The surface that this antibody Fv covers is built mostly from helices. It offers a nonpolar patch of leucine, valine and tryptophan, a neighbouring loop with backbone groups open to hydrogen bonding, and a C-terminal stretch bearing tyrosine, histidine and arginine. It belongs to a bacterial antitoxin Xre/MbcA/ParS-like toxin-binding domain-containing protein.

Target sequence: MSIALKPNPLSDRSRVLSTAVVEAARRLGLGSTDLNAIIGTSQPSASRLLNGKYFIPEGSKTWELSAHFIRLYRSVSSLVGGNDELARSWLKSGNQAFDNRHPLEVVKRVDGLLHVCEYLDAHRARV

Starting Fv: VH: QVQLQQSGPRLVRPSQTLSLTCAISGDSISKRYVAWSWIRQSPSRGLEWLGRTYPYMSGSNEYAVSVKSRITVNPDTSRNQFTLQLNSVTPEDTALYYCAREYEDGLFLYIDYWGQGTLVTVSS VL: QSALTQPASVSGSPGQSITISCTGTSSDVGNIAALTWYQQHPDKAPKVLLYYVSNRQSGVSSRFSGSKSGNTASLTISGLQAEDQADYHCSSGFFGSELVFGGGTKLTVL

Computed backbone of the complex, before any changes:
Amino acid sequence: MSIALKPNPLSDRSRVLSTAVVEAARRLGLGSTDLNAIIGTSQPSASRLLNGKYFIPEGSKTWELSAHFIRLYRSVSSLVGGNDELARSWLKSGNQAFDNRHPLEVVKRVDGLLHVCEYLDAHRARV
Amino acid sequence: QVQLQQSGPRLVRPSQTLSLTCAISGDSISKRYVAWSWIRQSPSRGLEWLGRTYPYMSGSNEYAVSVKSRITVNPDTSRNQFTLQLNSVTPEDTALYYCAREYEDGLFLYIDYWGQGTLVTVSS
Amino acid sequence: QSALTQPASVSGSPGQSITISCTGTSSDVGNIAALTWYQQHPDKAPKVLLYYVSNRQSGVSSRFSGSKSGNTASLTISGLQAEDQADYHCSSGFFGSELVFGGGTKLTVL
Repeated sequence: MSIALKPNPLSDRSRVLSTAVVEAARRLGLGSTDLNAIIGTSQPSASRLLNGKYFIPEGSKTWELSAHFIRLYRSVSSLVGGNDELARSWLKSGNQAFDNRHPLEVVKRVDGLLHVCEYLDAHRARV
Repeated sequence: QVQLQQSGPRLVRPSQTLSLTCAISGDSISKRYVAWSWIRQSPSRGLEWLGRTYPYMSGSNEYAVSVKSRITVNPDTSRNQFTLQLNSVTPEDTALYYCAREYEDGLFLYIDYWGQGTLVTVSS
Repeated sequence: QSALTQPASVSGSPGQSITISCTGTSSDVGNIAALTWYQQHPDKAPKVLLYYVSNRQSGVSSRFSGSKSGNTASLTISGLQAEDQADYHCSSGFFGSELVFGGGTKLTVL
């Protein structure tokens, strides 16, 4: 019998995910203003997260968006061979799949974040 | 060795459609991680990228904003070639047209092979 | 206005080193993170010299080198030779984006 998951900011998974989010944000050059919009939290909470004073609760909406943000980072980083400058620049370049918007701005909405992740997955897909 | 051989009319009247063909040898048009594109060059605007197609990724064509309403780039996988169609041309479209292969490494593209060039004059 | 700005012309004498710059025009439109340099002799198609700022294409002389600082990429040609007289174009492009060219630089070897 499974028990419904509730937010738990002190779980081992919460700490692992939060560490991964902070690392991805720093590698992509994202401050609390950009990060809060992407993972669906307040700017003060994103600032505390980046400083190690807040952990994303397992089972929260912020957790779900953060998992997609990590997926985004890993996809971009893999495609550019770990070159952070290239990843940052791609995120800030107009892209016609998103009506010439920057992927960084697109991912600040839930539907946009999922769409960019699917776009990168399709980039590697075999047809 | 990859080679791109261009063909098409060199003189086009205003308001007509400019059509050019690029035949590919030494590579497949469906090669992964390459795009096939058209670039033009004029004294007043220099090199100007027009658009590309990704035949290995169905439904993926991208065009320069400046020509997006008039341009089509079509792959023809059975003939290993691709075409440029530019509608409603004006004398401003007079240029030396190149086809090209864009190599994609990670998320970056650069041209690693160019066609020989076709000077197209749009006379008015 | 082009998102990549190059000087219109540069000149040098045989044996000297010269540098050609390529500068992005703003933080939101300049994308010089990975510049490609093309060489174009008169009446010929361009050919790639360097990609990703500093990587030489196979067969390109080590006299050609590239660097980047801030919002400016630089192509340096050392030991200048007569055959280096050509037009030089910088370019950048990402998957999903237009390929952007600089205005080109005419190098004259005196």

Every structure here is predicted, and every verdict on binding is inferred from those structures, with nothing measured. Binder residues are marked heavy or light, and unmarked residues belong to the target. Numbering runs sequentially along each chain and follows no antibody scheme.

In the starting design, heavy L107 of CDR-H3 rests against L79, V80 and W90, heavy F108 lies on L86, and heavy E104 hydrogen-bonds to H123. In CDR-L3, light F94 and light F95 both meet W90, while light G96 and light S97 hydrogen-bond to the target's loop. From the framework, light K68 forms a salt bridge with E85. This design is the first running best, and each trial makes its swaps in the running best of the moment.

Trial 1, heavy R32→D + light A34→M, looks like a step backward in the prediction. Beforehand, heavy R32 in CDR-H1 only grazes R126, and light A34 in CDR-L1 only grazes L86. One swap reverses a charge and the other adds bulk, but the variant cannot be placed reliably on the target, so there are no new contacts to explain the loss. Both swaps are dropped.

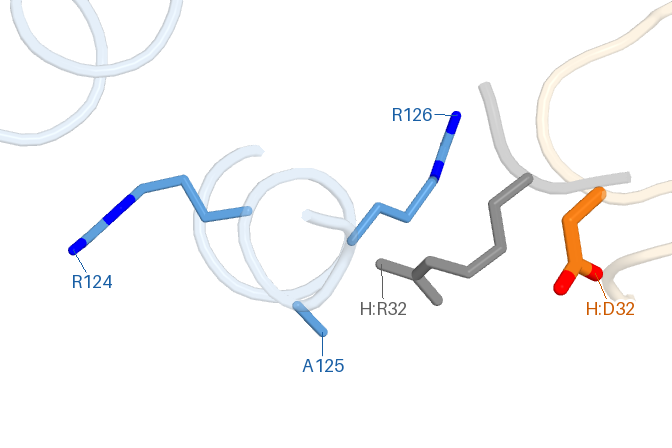
Heavy R32→D near R124, A125 and R126, with the old side chain in gray, the new one in orange and target residues in blue. Dashes in these pictures mark polar contacts in a single prediction; the text counts only contacts that most of the models share.

In trial 2, heavy Y33→G + light F95→V raises predicted affinity far above that of the running best. Heavy Y33 merely brushes H123, and the glycine has no lasting contact. Light V95 keeps the phenylalanine's packing against Y119 and H123 and its backbone hydrogen bond to W90, and adds another to N95. Elsewhere heavy L107 reaches L120, heavy M57 meets A122, and light F94 trades S93 for L86. Removing two aromatic rings may let the surfaces settle closer, though neither swap can be credited alone. Both are carried forward.

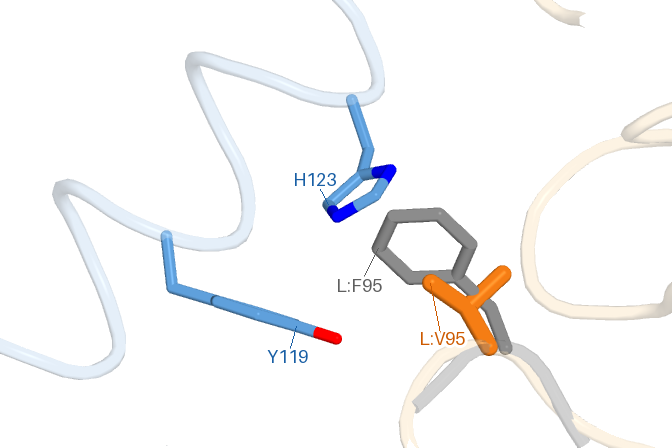
Light F95→V beside Y119 and H123.

Trial 3, heavy R32→Y + light S97→L, is predicted to make the binder far inferior to the running best. The tyrosine lies against R126, as the arginine by now does. Light S97, however, gives up its hydrogen bond to the G94 backbone, and the leucine simply leans on S93, G94 and N95. Covering a polar loop with a side chain that cannot bond to it is a plausible cause. The running best stands.

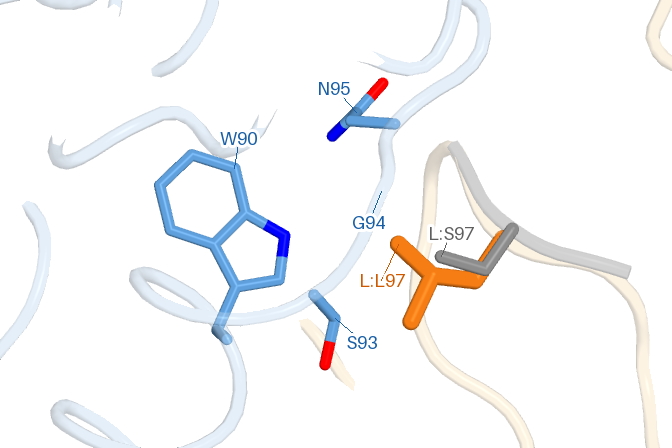
Light S97→L with W90, S93, G94 and N95.

In trial 4, adding heavy R32→L + light D28→R is expected to weaken binding. The heavy-chain leucine loses the arginine's packing on R126 and only skims A125. In CDR-L1, light D28 has faint contact with K92, S93 and H102, and its replacement has equally faint contact with G94 and H102. The lost packing may matter, as may a positive charge brought near K92. Neither swap is kept.

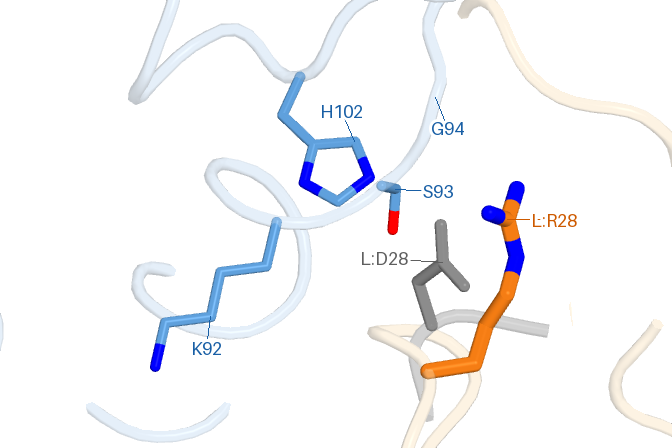
Light D28→R near K92, S93, G94 and H102.

Trial 5, heavy E104→L + heavy L107→I, looks like a large step backward in the model. Heavy L104 lies against H123 where the glutamate forms a hydrogen bond. Heavy I107 still touches L79, V80 and W90 but no longer reaches L120. Isoleucine branches nearer the backbone than leucine, so it may fit this patch less well despite being similarly nonpolar. New contacts from heavy R32 to the A122 backbone and from heavy Y56 to H123 do not make up the difference, and the pair is discarded.

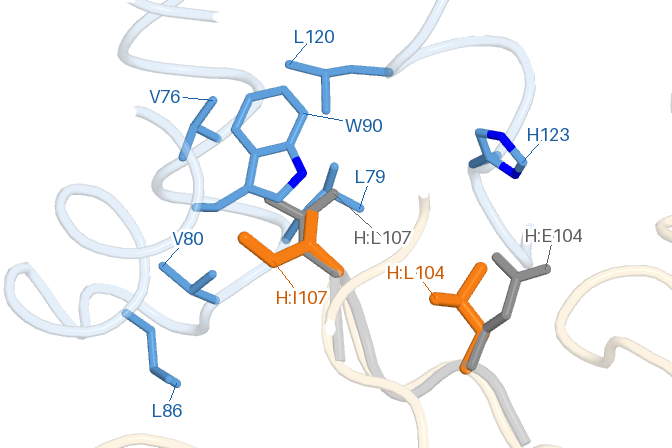
Heavy L107→I + heavy E104→L among V76, L79, V80, L86, W90, L120 and H123.

In trial 6, heavy Y54→N + heavy L107→D sharply lowers predicted affinity relative to the running best. Before the swaps, heavy Y54 in CDR-H2 rests on H123, and heavy L107 sits among L79, V80, W90 and L120. The variant has no trustworthy pose. Burying a carboxylate among those side chains would cost it its water with little in return, which is a likely reason, although the missing tyrosine ring may contribute. The running best is unchanged.

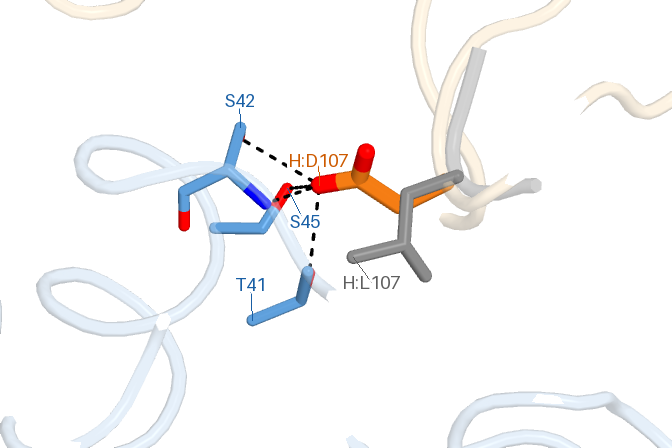
Heavy L107→D, with the old binder laid onto the new pose and the target's T41, S42 and S45 drawn.

Trial 7, heavy L107→W + light F94→W + light V95→Y, leaves the modelled binder far inferior to the running best. All three original residues meet W90: heavy L107 within the nonpolar patch, light F94 alongside L86 and S89, and light V95 through its backbone. Each replacement is larger, so crowding at the centre of the interface is a reasonable inference, but no dependable structure emerges to show it. None is retained.

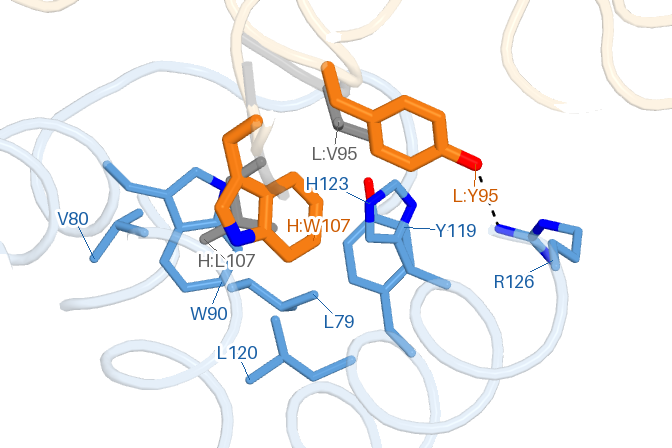
Heavy L107→W + light V95→Y with L79, V80, W90, Y119, L120, H123 and R126.

In trial 8, adding heavy E104→I + heavy F108→P + light S54→T is expected to tighten binding. Heavy F108 has no stable contact in the running best, whereas the proline settles on L86, which light Y52 ceases to touch. Proline also restricts the backbone and may steady CDR-H3 next to heavy L107. Heavy I104 gives up the hydrogen bond to H123 and gains no lasting contact, and light position 54 has none before or after. That bond therefore seems dispensable, which points to heavy L107→I as the likelier problem in trial 5. All three swaps are carried forward, their separate shares unknown.

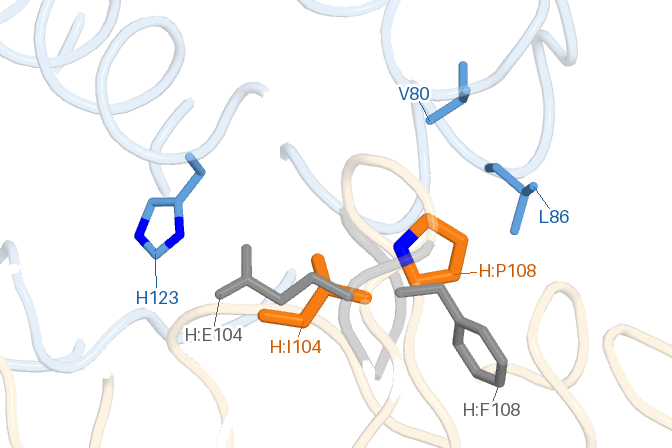
Heavy E104→I + heavy F108→P with V80, L86 and H123.

Trial 9, light A34→Y + light G96→T, looks like a major setback for predicted binding. Light A34 sits at the very edge of L86, and light G96 bonds backbone to backbone with Q96. Glycine permits close approach and conformations that threonine resists, while a tyrosine may not fit where an alanine does. With no reliable pose for the variant, both explanations remain conjecture. The swaps are set aside.

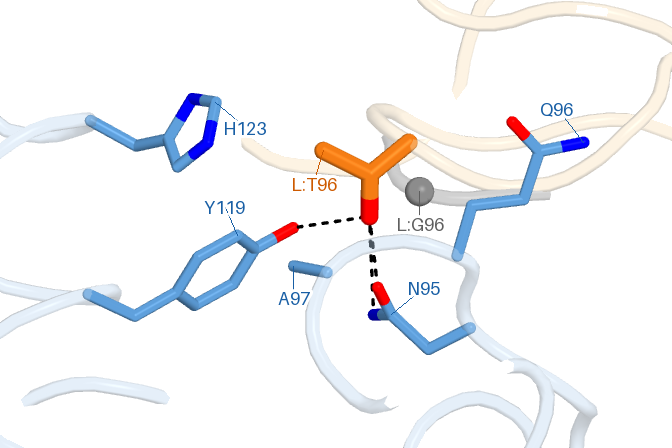
Light G96→T with N95, Q96, A97, Y119 and H123.

In trial 10, heavy G33→P + heavy Y54→F + light S97→N takes computed affinity far below the running best. Heavy position 33 loses a faint touch on A125, and heavy F54 fails to keep the tyrosine's contact with H123. Light N97 hovers by S93, G94 and N95 without the serine's hydrogen bond, and nearby light V95 loses its backbone bond to W90. As in trial 3, a large loss accompanies replacement of light S97, suggesting that its short hydroxyl side chain suits this loop. Nothing is carried forward.

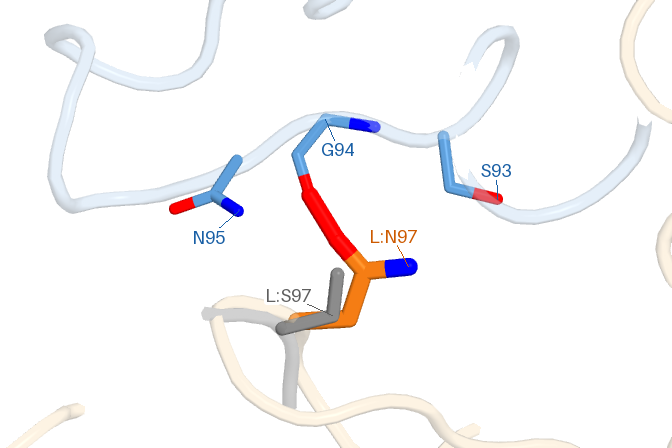
Light S97→N beside S93, G94 and N95.

Trial 11, heavy Y56→L + light V95→I, is predicted to make the binder superior to the running best. Light V95 by this stage packs only against H123; isoleucine, one carbon larger, also reaches Y119 and keeps the backbone bond to W90. Heavy L56 loses the tyrosine's hydrogen bond to H123, heavy Y54 and heavy M57 also leave that residue, and heavy L107 leaves L120. In exchange, heavy R32 bonds to the A125 backbone, heavy G33 pairs backbones with R126, and the heavy G106 backbone bonds to H123. The gain may come from the fuller packing, the rearranged hold on the C-terminus, or both. The two swaps join the running best.

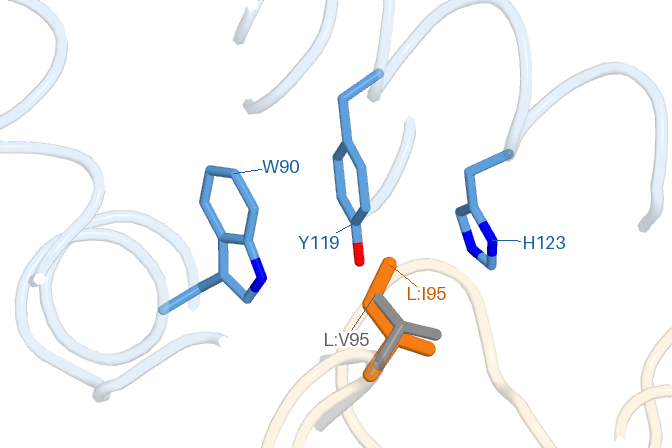
Light V95→I with W90, Y119 and H123.

In trial 12, adding heavy Y54→Q + heavy G106→V + light F94→W is expected to make binding much weaker. Heavy Y54 now only brushes R126, but heavy G106 holds H123 through its backbone and light F94 covers L86, S89 and W90. The variant cannot be positioned with confidence. Extra bulk at either of those two close contacts could be responsible; light F94→W also features in trial 7, though never alone. The running best stays.

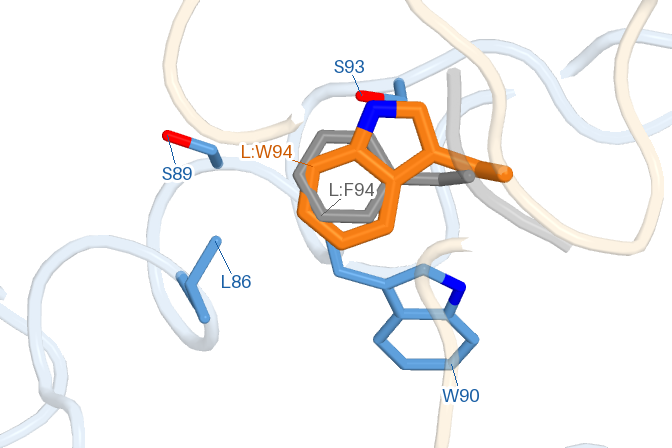
Light F94→W with L86, S89, W90 and S93.

Trial 13, heavy L56→R + heavy D105→G, looks like a wash in the prediction. Heavy position 56 goes from no stable contact to a glancing one with R126. Heavy position 105 skims L79 either way, and as glycine skims V127 too. Heavy I104 gains a backbone hydrogen bond to H123 without evident net benefit. Both swapped side chains appear peripheral, and the swaps are not adopted.

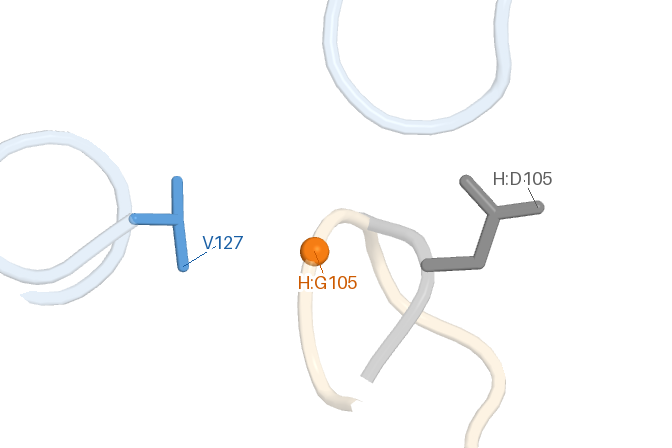
Heavy D105→G near V127.

In trial 14, heavy P108→L + light D28→I lowers predicted affinity from that of the running best. The leucine rests on L86 as the proline does, but cannot constrain the loop in the same way. Light D28 now lies against H102, whereas the isoleucine only grazes K92. Either change could outweigh the new contact between heavy I104 and V127, and both are dropped.

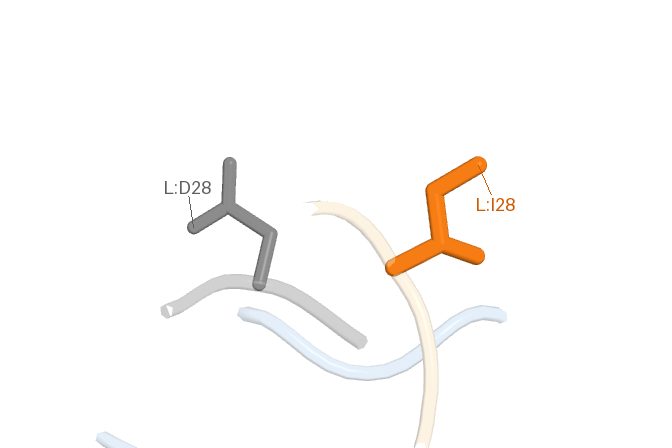
Light D28→I, with the old binder laid onto the new pose and no target residue close enough to be drawn.

The best design overall is that of trial 11, predicted to bind far better than the start and with a confidently modelled interface. It carries heavy Y33→G + heavy Y56→L + heavy E104→I + heavy F108→P + light S54→T + light F95→I.

Final Fv: VH: QVQLQQSGPRLVRPSQTLSLTCAISGDSISKRGVAWSWIRQSPSRGLEWLGRTYPLMSGSNEYAVSVKSRITVNPDTSRNQFTLQLNSVTPEDTALYYCAREYIDGLPLYIDYWGQGTLVTVSS VL: QSALTQPASVSGSPGQSITISCTGTSSDVGNIAALTWYQQHPDKAPKVLLYYVTNRQSGVSSRFSGSKSGNTASLTISGLQAEDQADYHCSSGFIGSELVFGGGTKLTVL

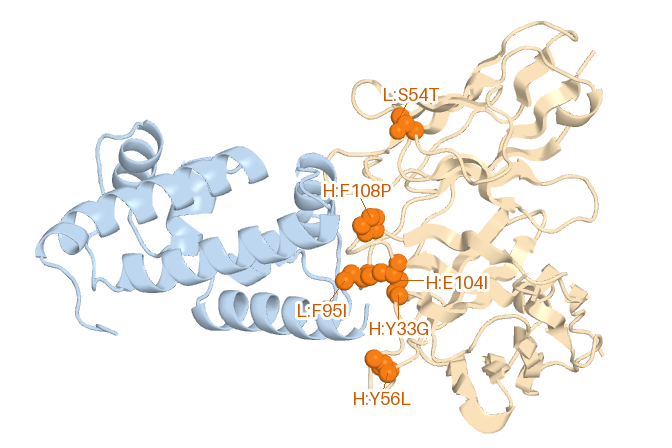
The whole final complex, with the target in pale blue, the binder in pale orange and side chains that differ from the start as orange spheres.

Against this target, the predictions favor a nonpolar centre of closely matched size: leucine at heavy 107 for V76, L79, V80 and W90, proline at heavy 108 for L86, phenylalanine at light 94 for L86, S89 and W90, and a branched aliphatic residue at light 95 for Y119 and H123.

Around that centre they favor small residues that allow hydrogen bonds involving the backbone: light G96 and light S97 along the G94 to Q96 loop, and heavy G33 and heavy G106 at the C-terminal stretch. The rim is largely polar, with heavy R32 on A125 to V127, light N31 bonding to S89 and S93, light D28 on H102, and light K68 paired with E85.

Because the swaps come in groups, each single-position preference is an inference. Taken together, the predictions weigh against charge, added bulk or altered branching at heavy 107, larger rings at light 94 and light 95, branched residues in place of heavy G106 or light G96, and replacements that forfeit the hydrogen bond from light S97 to the target's loop.